Engineer: The target is an acetyltransferase from Lactobacillaceae: MVVELKKLDMNHSLEFWELAFSDPKAEWRNWNGPYFDNHYPTRKDWVAGRELDYLENDMRKIIYVDGEMVGSVSAYYDDGYLERWLEVGLAIYDERKWGRGIGRQALELWIDELFQRISLPHVGLTTWSGNQRMMKLADRLGLKCEGRIRKVRYWQNTYYDSVKYGVLREEWENR

The starting minibinder is: IDLEEFKKLDETERLYVSIVGILKEGKAPKSRVKRYFRWALEDAEADPNKPEIVRQAKEYLAALS

Folding the sequences together gives this model.
């Protein structure tokens, strides 16, 4: 099994949209901050310009497994314009591919790349207490649980915690 | 087509150009390319300013049958 990260190119953009966003009932949506009012792009939104968020953005990469497109990784600044607090995201859009170590390998490659490319001391990953799979993944990556803000995520009549993980550059390099 | 030229196209044209690029690359299954051309035809038929895309998409679909 070979896991690779590649920037989305124009010839695969529609294929990616179909994989990621074409099913409004896709299982992955139930785990990706479902307490937000998420508006994933329709096909028309995508071709109208939302695809440029991937085509023009070095902070988003596509996950390939043995040459097959399966997911994406992302990075964003939690502090916005200050650009000092880097966070990562991960989605594997086909739930049949979960639990195979793909997410761990993808995030290892991504954090490696981000530390090589961006001169910051920390990479963070925020999830929620309802997403046990992501919490376990962060632990297996060796990320430290840096904060747990109790009962701030509301979903299906239940309050969950926001859980923040992170790693320092020197910790990552010595792992 | 480079990204700057791509960005000058409207959404119906972008969809069509993307699918032609997929076809010319020759790596996608025929069934996927046909599905994509049906989307391009749908969008172009809804746009009164795209009769050439309508014609060409129909020709591609016929050739892929």
């Amino acid at each position: 099994m070979v896991v690779e990260l590649k920037k989305l190119d124009m010839n695969h953009s529609l294929e990616f949209w179909e994989l990621a966003f074409s099913d409004p009932k896709a299982e992955w949506r139930n785990w990706n901050g479902p307490y937000f009012d998420n508006h994933y792009p329709t096909r028309k939104d995508w071709v109208a310009g939302r695809e440029l968020d991937y085509l023009e953005n070095d902070m988003r990469k596509i996950i390939y497994v043995d040459g097959e497109m399966v997911g994406s990784v992302s990075a964003y600044y939690d502090d916005g314009y200050l650009e000092r607090w880097l966070e990562v995201g991960l989605a594997i859009y086909d739930e049949r591919k979960w639990g195979r170590g793909i997410g761990r390998q993808a995030l290892e490659l991504w954090i490696d790349e981000l530390f090589q490319r961006i001169s910051l001391p920390h990479v963070g990953l925020t999830t929620w207490s309802g997403n046990q799979r992501m919490m376990k993944l962060a632990d297996r990556l060796g990320l430290k649980c840096e904060g747990r803000i109790r009962k701030v995520r509301y979903w299906q009549n239940t309050y969950y915690d926001s859980v923040k993980y992170g790693v320092l550059r020197e910790e990552w390099e010595n792992r | 087509i480079d990204l700057e030229e791509f960005k000058k196209l409207d959404e119906t044209e972008r969809l069509y150009v993307s699918i032609v690029g997929i076809l010319k690359e020759g790596k996608a299954p025929k069934s996927r390319v046909k599905r994509y051309f049906r989307w391009a035809l749908e969008d172009a038929e809804a746009d009164p300013n795209k009769p050439e895309i309508v014609r060409q998409a129909k020709e591609y679909l016929a050739a892929l049958s």

Analyst: All structures and binding effects here are computational predictions, with no experimental measurements behind them.

Engineer: Is this binder improved by Asp2Thr, Glu11Gly and Leu15Thr?

Analyst: It appears so, by a large predicted margin. On binder helix 2, Glu11 rests against target Val47 and Ala48, and Leu15 against target Leu14 and Val47. Their smaller replacements hardly reach that surface, while loop position 2 grazes target Met10 either way. Binder Arg14 gains a salt bridge to target Glu51 and contact with Leu52, so trimming its neighbours may let the helix seat better. No single swap can be credited, and all three carry forward.

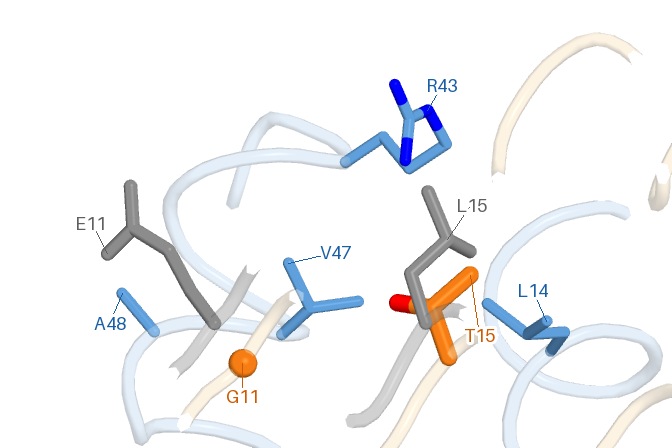
Leu15Thr and Glu11Gly, with old side chains in gray, new ones in orange, and target Leu14, Arg43, Val47 and Ala48 in blue. These views use one predicted model apiece and draw its polar contacts as dashes; the text goes by what most predictions agree on, which may be fewer bonds.

Engineer: Does Phe6Leu confer improved recognition of the target?

Analyst: No, predicted recognition worsens sharply. Phe6, on binder helix 1, spans target Met10 and Leu55, whereas leucine reaches only Met10. The larger ring probably covers this hydrophobic patch better, so Phe6 stays.

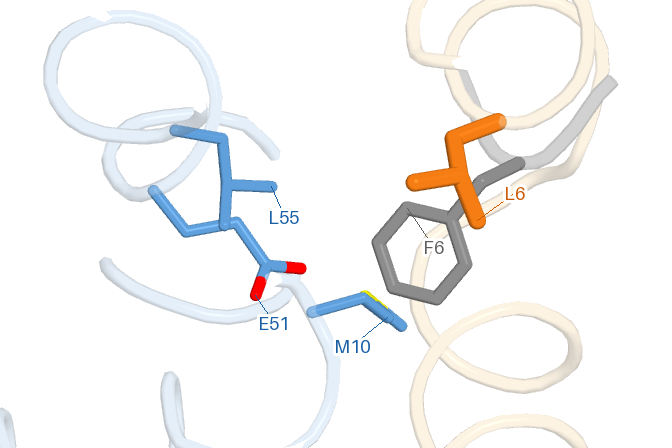
Phe6Leu beside target Met10, Glu51 and Leu55.

Engineer: Should Arg14Val and Asp43Glu go into the affinity-maturation round?

Analyst: No; they are predicted to undermine binding severely, and the candidate has no reliable placement on the target. Binder Arg14 normally hydrogen-bonds to the backbone of target Val47 and pairs with Glu51, which a valine side chain cannot do. Asp43, on binder helix 3, pairs with target Arg43 and Lys44. Glutamate keeps that charge, making Arg14Val the likelier cause, though the two effects are not separated.

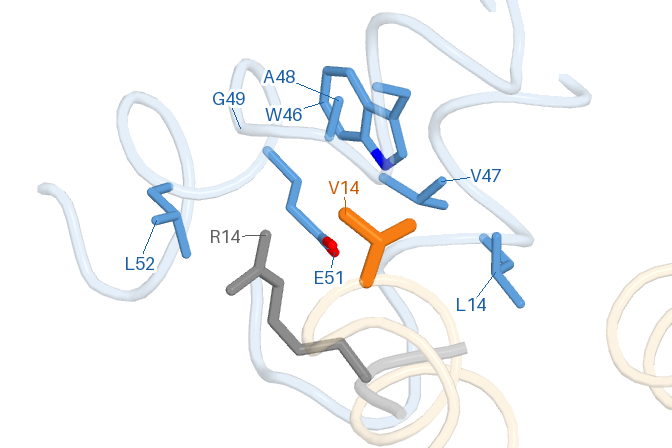
Arg14Val laid onto the earlier design's pose, near target Val47, Glu51 and Leu52.

Engineer: For Thr15Ser with Ser18Gln, is my colleague right to expect poorer binding than with the best design so far?

Analyst: No, this candidate is predicted to bind more strongly. On binder helix 2, Ser18 hydrogen-bonds to the backbone of target Met10. The longer glutamine lies along target Met10, Asn11, Ser13 and Leu14, bonding to the backbone of the last two. Binder position 15 still only brushes target Leu14 and Val47. The amide's reach plausibly helps, but the swaps come together, and both are kept.

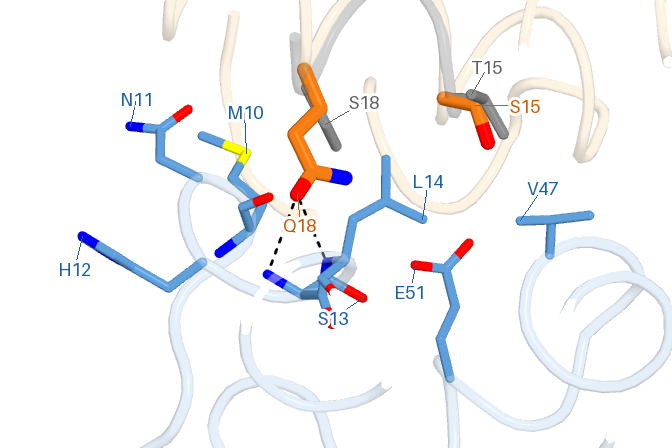
Ser18Gln and Thr15Ser with target Met10, Ser13, Leu14 and Val47.

Engineer: Any binding benefit from Thr2Met, Ser15His and Gln18Leu?

Analyst: None. The set is a large predicted liability. Binder Met2 merely skims target Met10, as threonine does. His15 gains packing against target Leu14, Val47 and Glu51, plus a hydrogen bond to Glu51. Binder Leu18, however, touches only target Met10 and loses both backbone bonds. That loss, or crowding at position 15, may outweigh the new contacts.

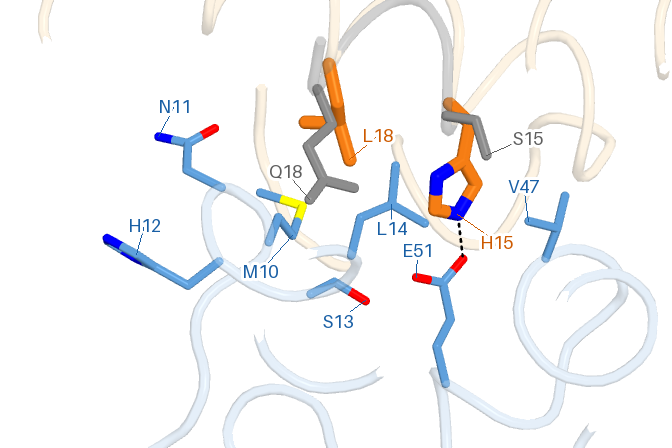
Gln18Leu and Ser15His with target Met10, Leu14, Val47 and Glu51.

Engineer: Is the binder improved by Arg35Asn, Tyr36Thr and Asp43Gln?

Analyst: It appears not; predicted binding is far worse, with no dependable model of the complex. In the best design so far, binder Arg35 forms a salt bridge with target Glu18, Tyr36 hydrogen-bonds to that glutamate and covers target Leu14, and Asp43 pairs with target Arg43 and Lys44. Removing two charges and a ring probably loosens helix 3, though each swap's share is unknown.

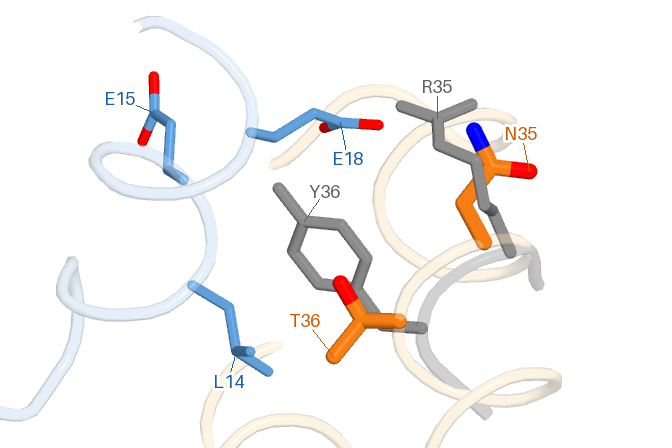
Tyr36Thr and Arg35Asn laid onto the earlier design's pose, near target Leu14, Glu15 and Glu18.

Engineer: Does Ile22Leu confer improved recognition?

Analyst: Yes, predicted recognition improves. On binder helix 2, isoleucine lightly touches target Asn11, and leucine grazes both Asn11 and His12, which explains little. Elsewhere, binder Gln18 gains a hydrogen bond to target Glu51 while leaving Met10. Binder Glu25 gains one to target Asn11, although it also nears the like-charged Asp9. A small shift of the helix may be responsible. Leu22 carries forward.

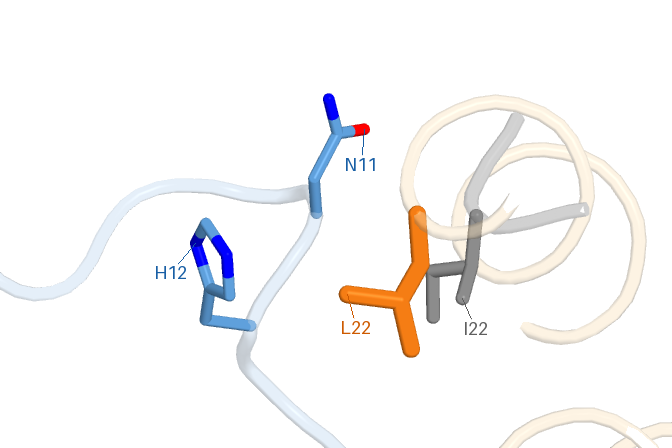
Ile22Leu beside target Asn11 and His12.

Engineer: Should Gln18Tyr and Tyr36Arg go into affinity maturation?

Analyst: No; modelled binding deteriorates greatly, and the binder's position becomes uncertain. Tyrosine at 18 removes the amide that bonds to target Ser13, Leu14 and Glu51. Arginine at 36 removes a ring lying against target Leu14, Glu15 and Glu18. A positive charge might seem to suit those glutamates, but this pair cannot show its effect alone.

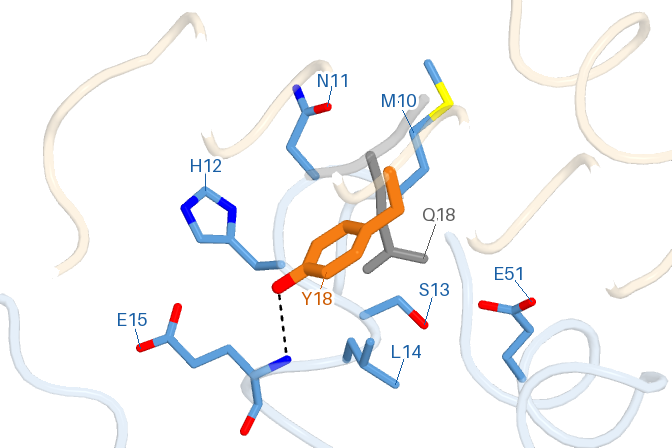
Gln18Tyr with target Ser13, Leu14, Glu15 and Glu51.

Engineer: For Arg14Tyr, is my colleague right to expect poorer binding than with the best design so far?

Analyst: Yes, predicted binding is much poorer, and no convincing bound arrangement emerges. This swap isolates binder Arg14, which bonds to the backbone of target Val47, pairs with Glu51 and leans on Leu52. A rigid, neutral ring presumably cannot replace that combination of reach, hydrogen bonding and charge.

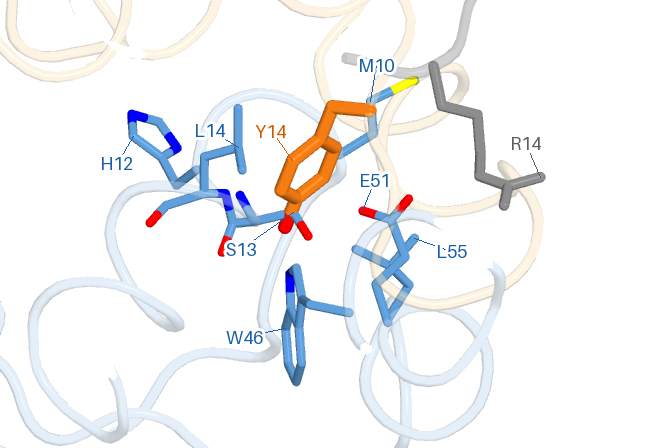
Arg14Tyr laid onto the earlier design's pose, near target Trp46, Glu51 and Leu55.

Engineer: Any binding benefit from Arg14Lys and Gln18Glu?

Analyst: None. They are a major predicted liability, leaving the new contacts unresolved. Lysine keeps the charge but lacks arginine's broad hydrogen-bonding group, which serves target Val47 and Glu51. Glutamate keeps glutamine's shape but loses its donor and could repel target Glu51. Either swap may be less conservative than it looks.

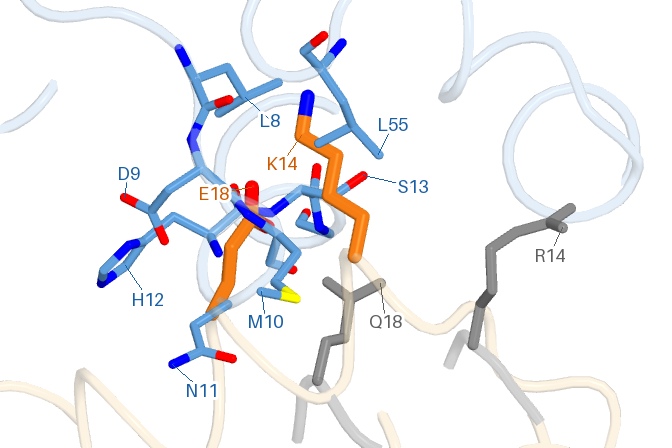
Gln18Glu and Arg14Lys laid onto the earlier design's pose, near target Met10, Ser13, Leu14 and Leu55.

Engineer: Is the binder improved by Gln18Tyr alone?

Analyst: It appears not; computed binding worsens greatly. Tyrosine settles against target Asn11, His12 and Leu14, but glutamine's bonds to Glu51 and the Ser13 and Leu14 backbone disappear. Binder Glu25 also loses its bonds to target Asn11 and His12. This suggests that bulk cannot replace well-placed polar groups here.

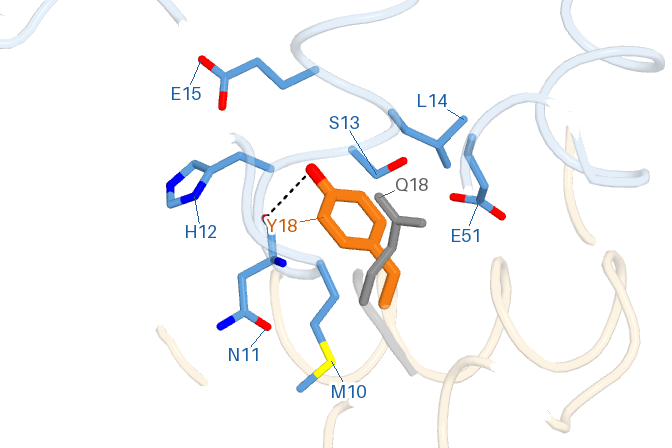
Gln18Tyr with target Asn11, His12, Ser13 and Leu14.

Engineer: Does Phe6Ile confer improved recognition?

Analyst: No, predicted recognition worsens. Like leucine, isoleucine keeps target Met10 but misses Leu55. Binder Gln18 regains contact with target Met10, apparently without making up the loss. Hydrophobicity alone seems insufficient at position 6.

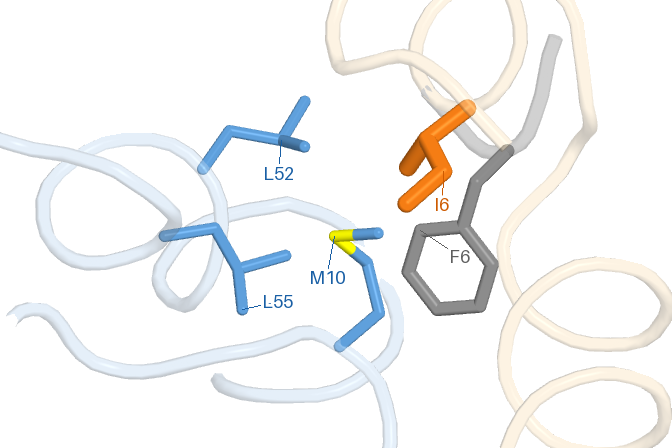
Phe6Ile beside target Met10, Leu52 and Leu55.

Engineer: Should Glu5Tyr, Gly11Ala and Gln18Tyr go into affinity maturation?

Analyst: No; they are predicted to weaken binding badly, and the complex is too uncertain to interpret. Glu5, on binder helix 1, has no consistent target contact, and Gly11 only skims target Val47. Gln18Tyr is damaging alone and could account for the result, so this says little about the other two swaps.

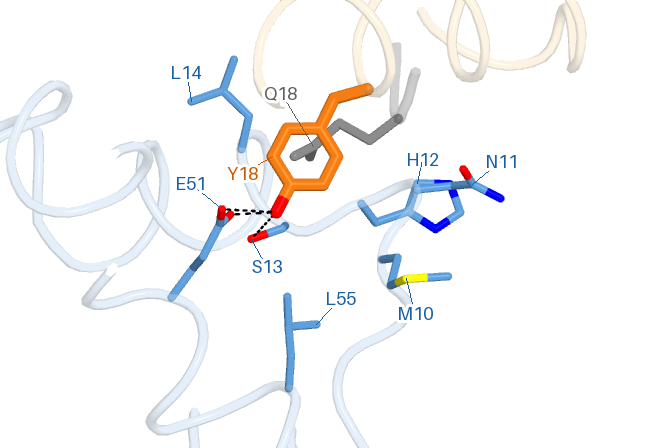
Gln18Tyr with target Met10, Ser13, Leu14 and Glu51.

Engineer: For Ile1Tyr, Phe6Met and Gly11Phe, is my colleague right to expect poorer binding?

Analyst: Yes, modelled binding is far poorer. At the binder's N-terminus, tyrosine makes less contact with target Met10 than isoleucine does. Binder Met6 keeps target Met10 but loses Leu55. Phe11 adds packing against target Lys44, Val47 and Ala48, yet binder Gln18 loses its backbone bonds and Arg14 leaves target Leu52. The new ring may prop helix 2 away, though no swap is isolated.

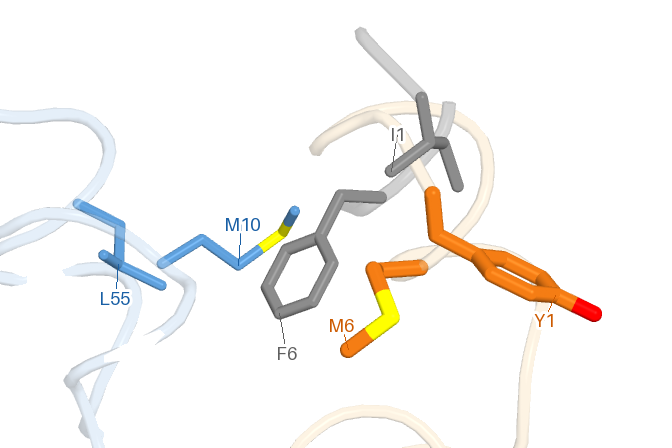
Phe6Met and Ile1Tyr beside target Met10 and Leu55.

Engineer: Any binding benefit from Leu3Ile, Leu22Lys and Glu42Arg?

Analyst: None. Together they are a severe predicted liability, with no trustworthy fit to the target. Before the swaps, Leu3 on binder helix 1 touches target Glu56, Leu22 grazes target Asn11 and His12, and Glu42 on helix 3 pairs with target Arg43. Glu42Arg would set two positive charges together, a plausible cause, but the other swaps may contribute.

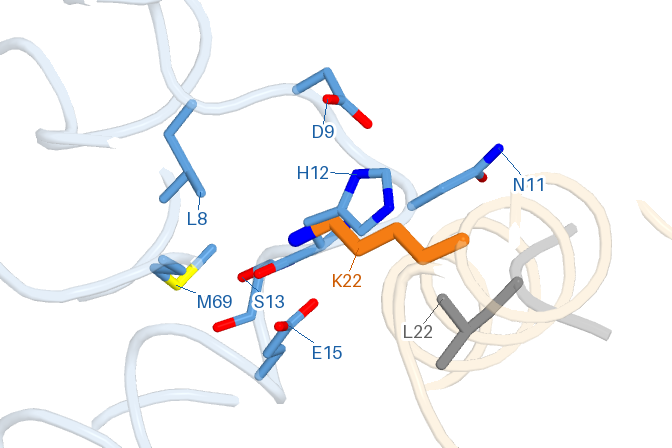
Leu22Lys laid onto the earlier design's pose, near target Asp9, Asn11 and His12.

Engineer: Is the binder improved by Ser15Phe?

Analyst: It appears not; predicted binding falls steeply. Serine scarcely meets target Leu14 and Val47, while phenylalanine presses on both and on Arg43. Despite added packing elsewhere too, binder Gln18 loses its bond to target Ser13, and binder Lys7 loses target Leu52. As with leucine and histidine here, bulk may keep the surrounding interface from seating well.

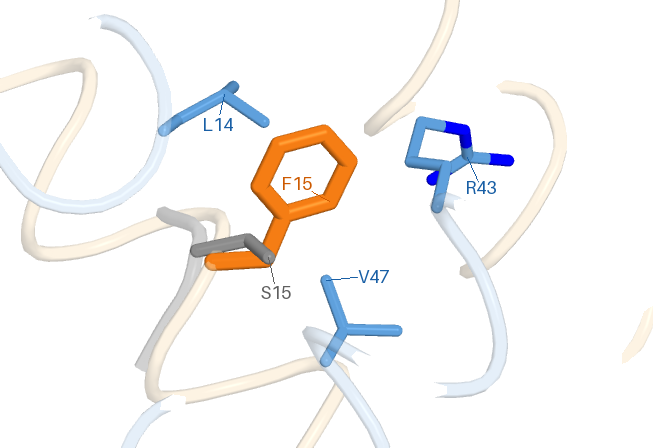
Ser15Phe beside target Leu14, Arg43 and Val47.

Engineer: Which candidate is best overall?

Analyst: The one carrying Asp2Thr, Glu11Gly, Leu15Ser, Ser18Gln and Ile22Leu. It ranks far above the start in predicted binding, with a confidently modelled interface.

Its sequence is: ITLEEFKKLDGTERSYVQIVGLLKEGKAPKSRVKRYFRWALEDAEADPNKPEIVRQAKEYLAALS

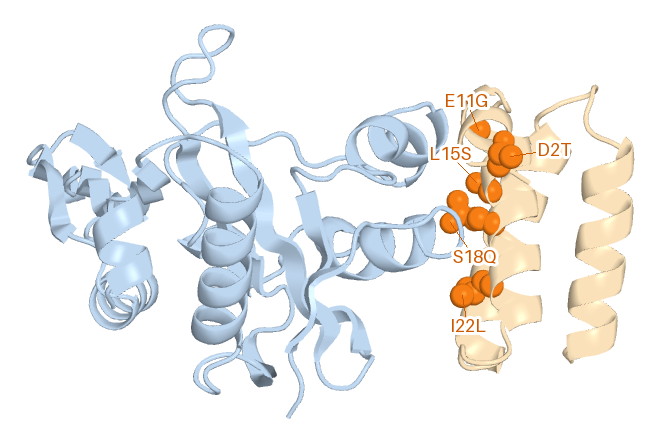
The whole final complex, with the target pale blue, the binder pale orange, and side chains that differ from the start as orange spheres.

Engineer: What does this target want from a binder?

Analyst: The predictions favor three binder anchors, each supported by single swaps. Phe6 supplies a ring spanning target Met10 and Leu55. Arg14 supplies a long, positive side chain for target Glu51 and the Val47 backbone. Gln18 supplies a neutral amide for target Glu51 and the Ser13 and Leu14 backbone. Around these, they favor a small residue at binder position 15, leucine at 22 and, less certainly, glycine at 11.

On binder helix 3, where the evidence comes from contacts and combined swaps, they favor keeping Arg32 and Arg35 opposite target Glu15 and Glu18, and Glu42 and Asp43 opposite target Arg43. Binder Tyr36 and Trp39 add aromatic cover around target Leu14, Trp17 and Glu18.

They disfavor aliphatic replacements for Phe6, loss of the hydrogen bonds at binder positions 14 and 18, bulk at 15 and probably 11, and probably charge reversal opposite target Arg43. Extra packing is not expected to help when it displaces the anchors.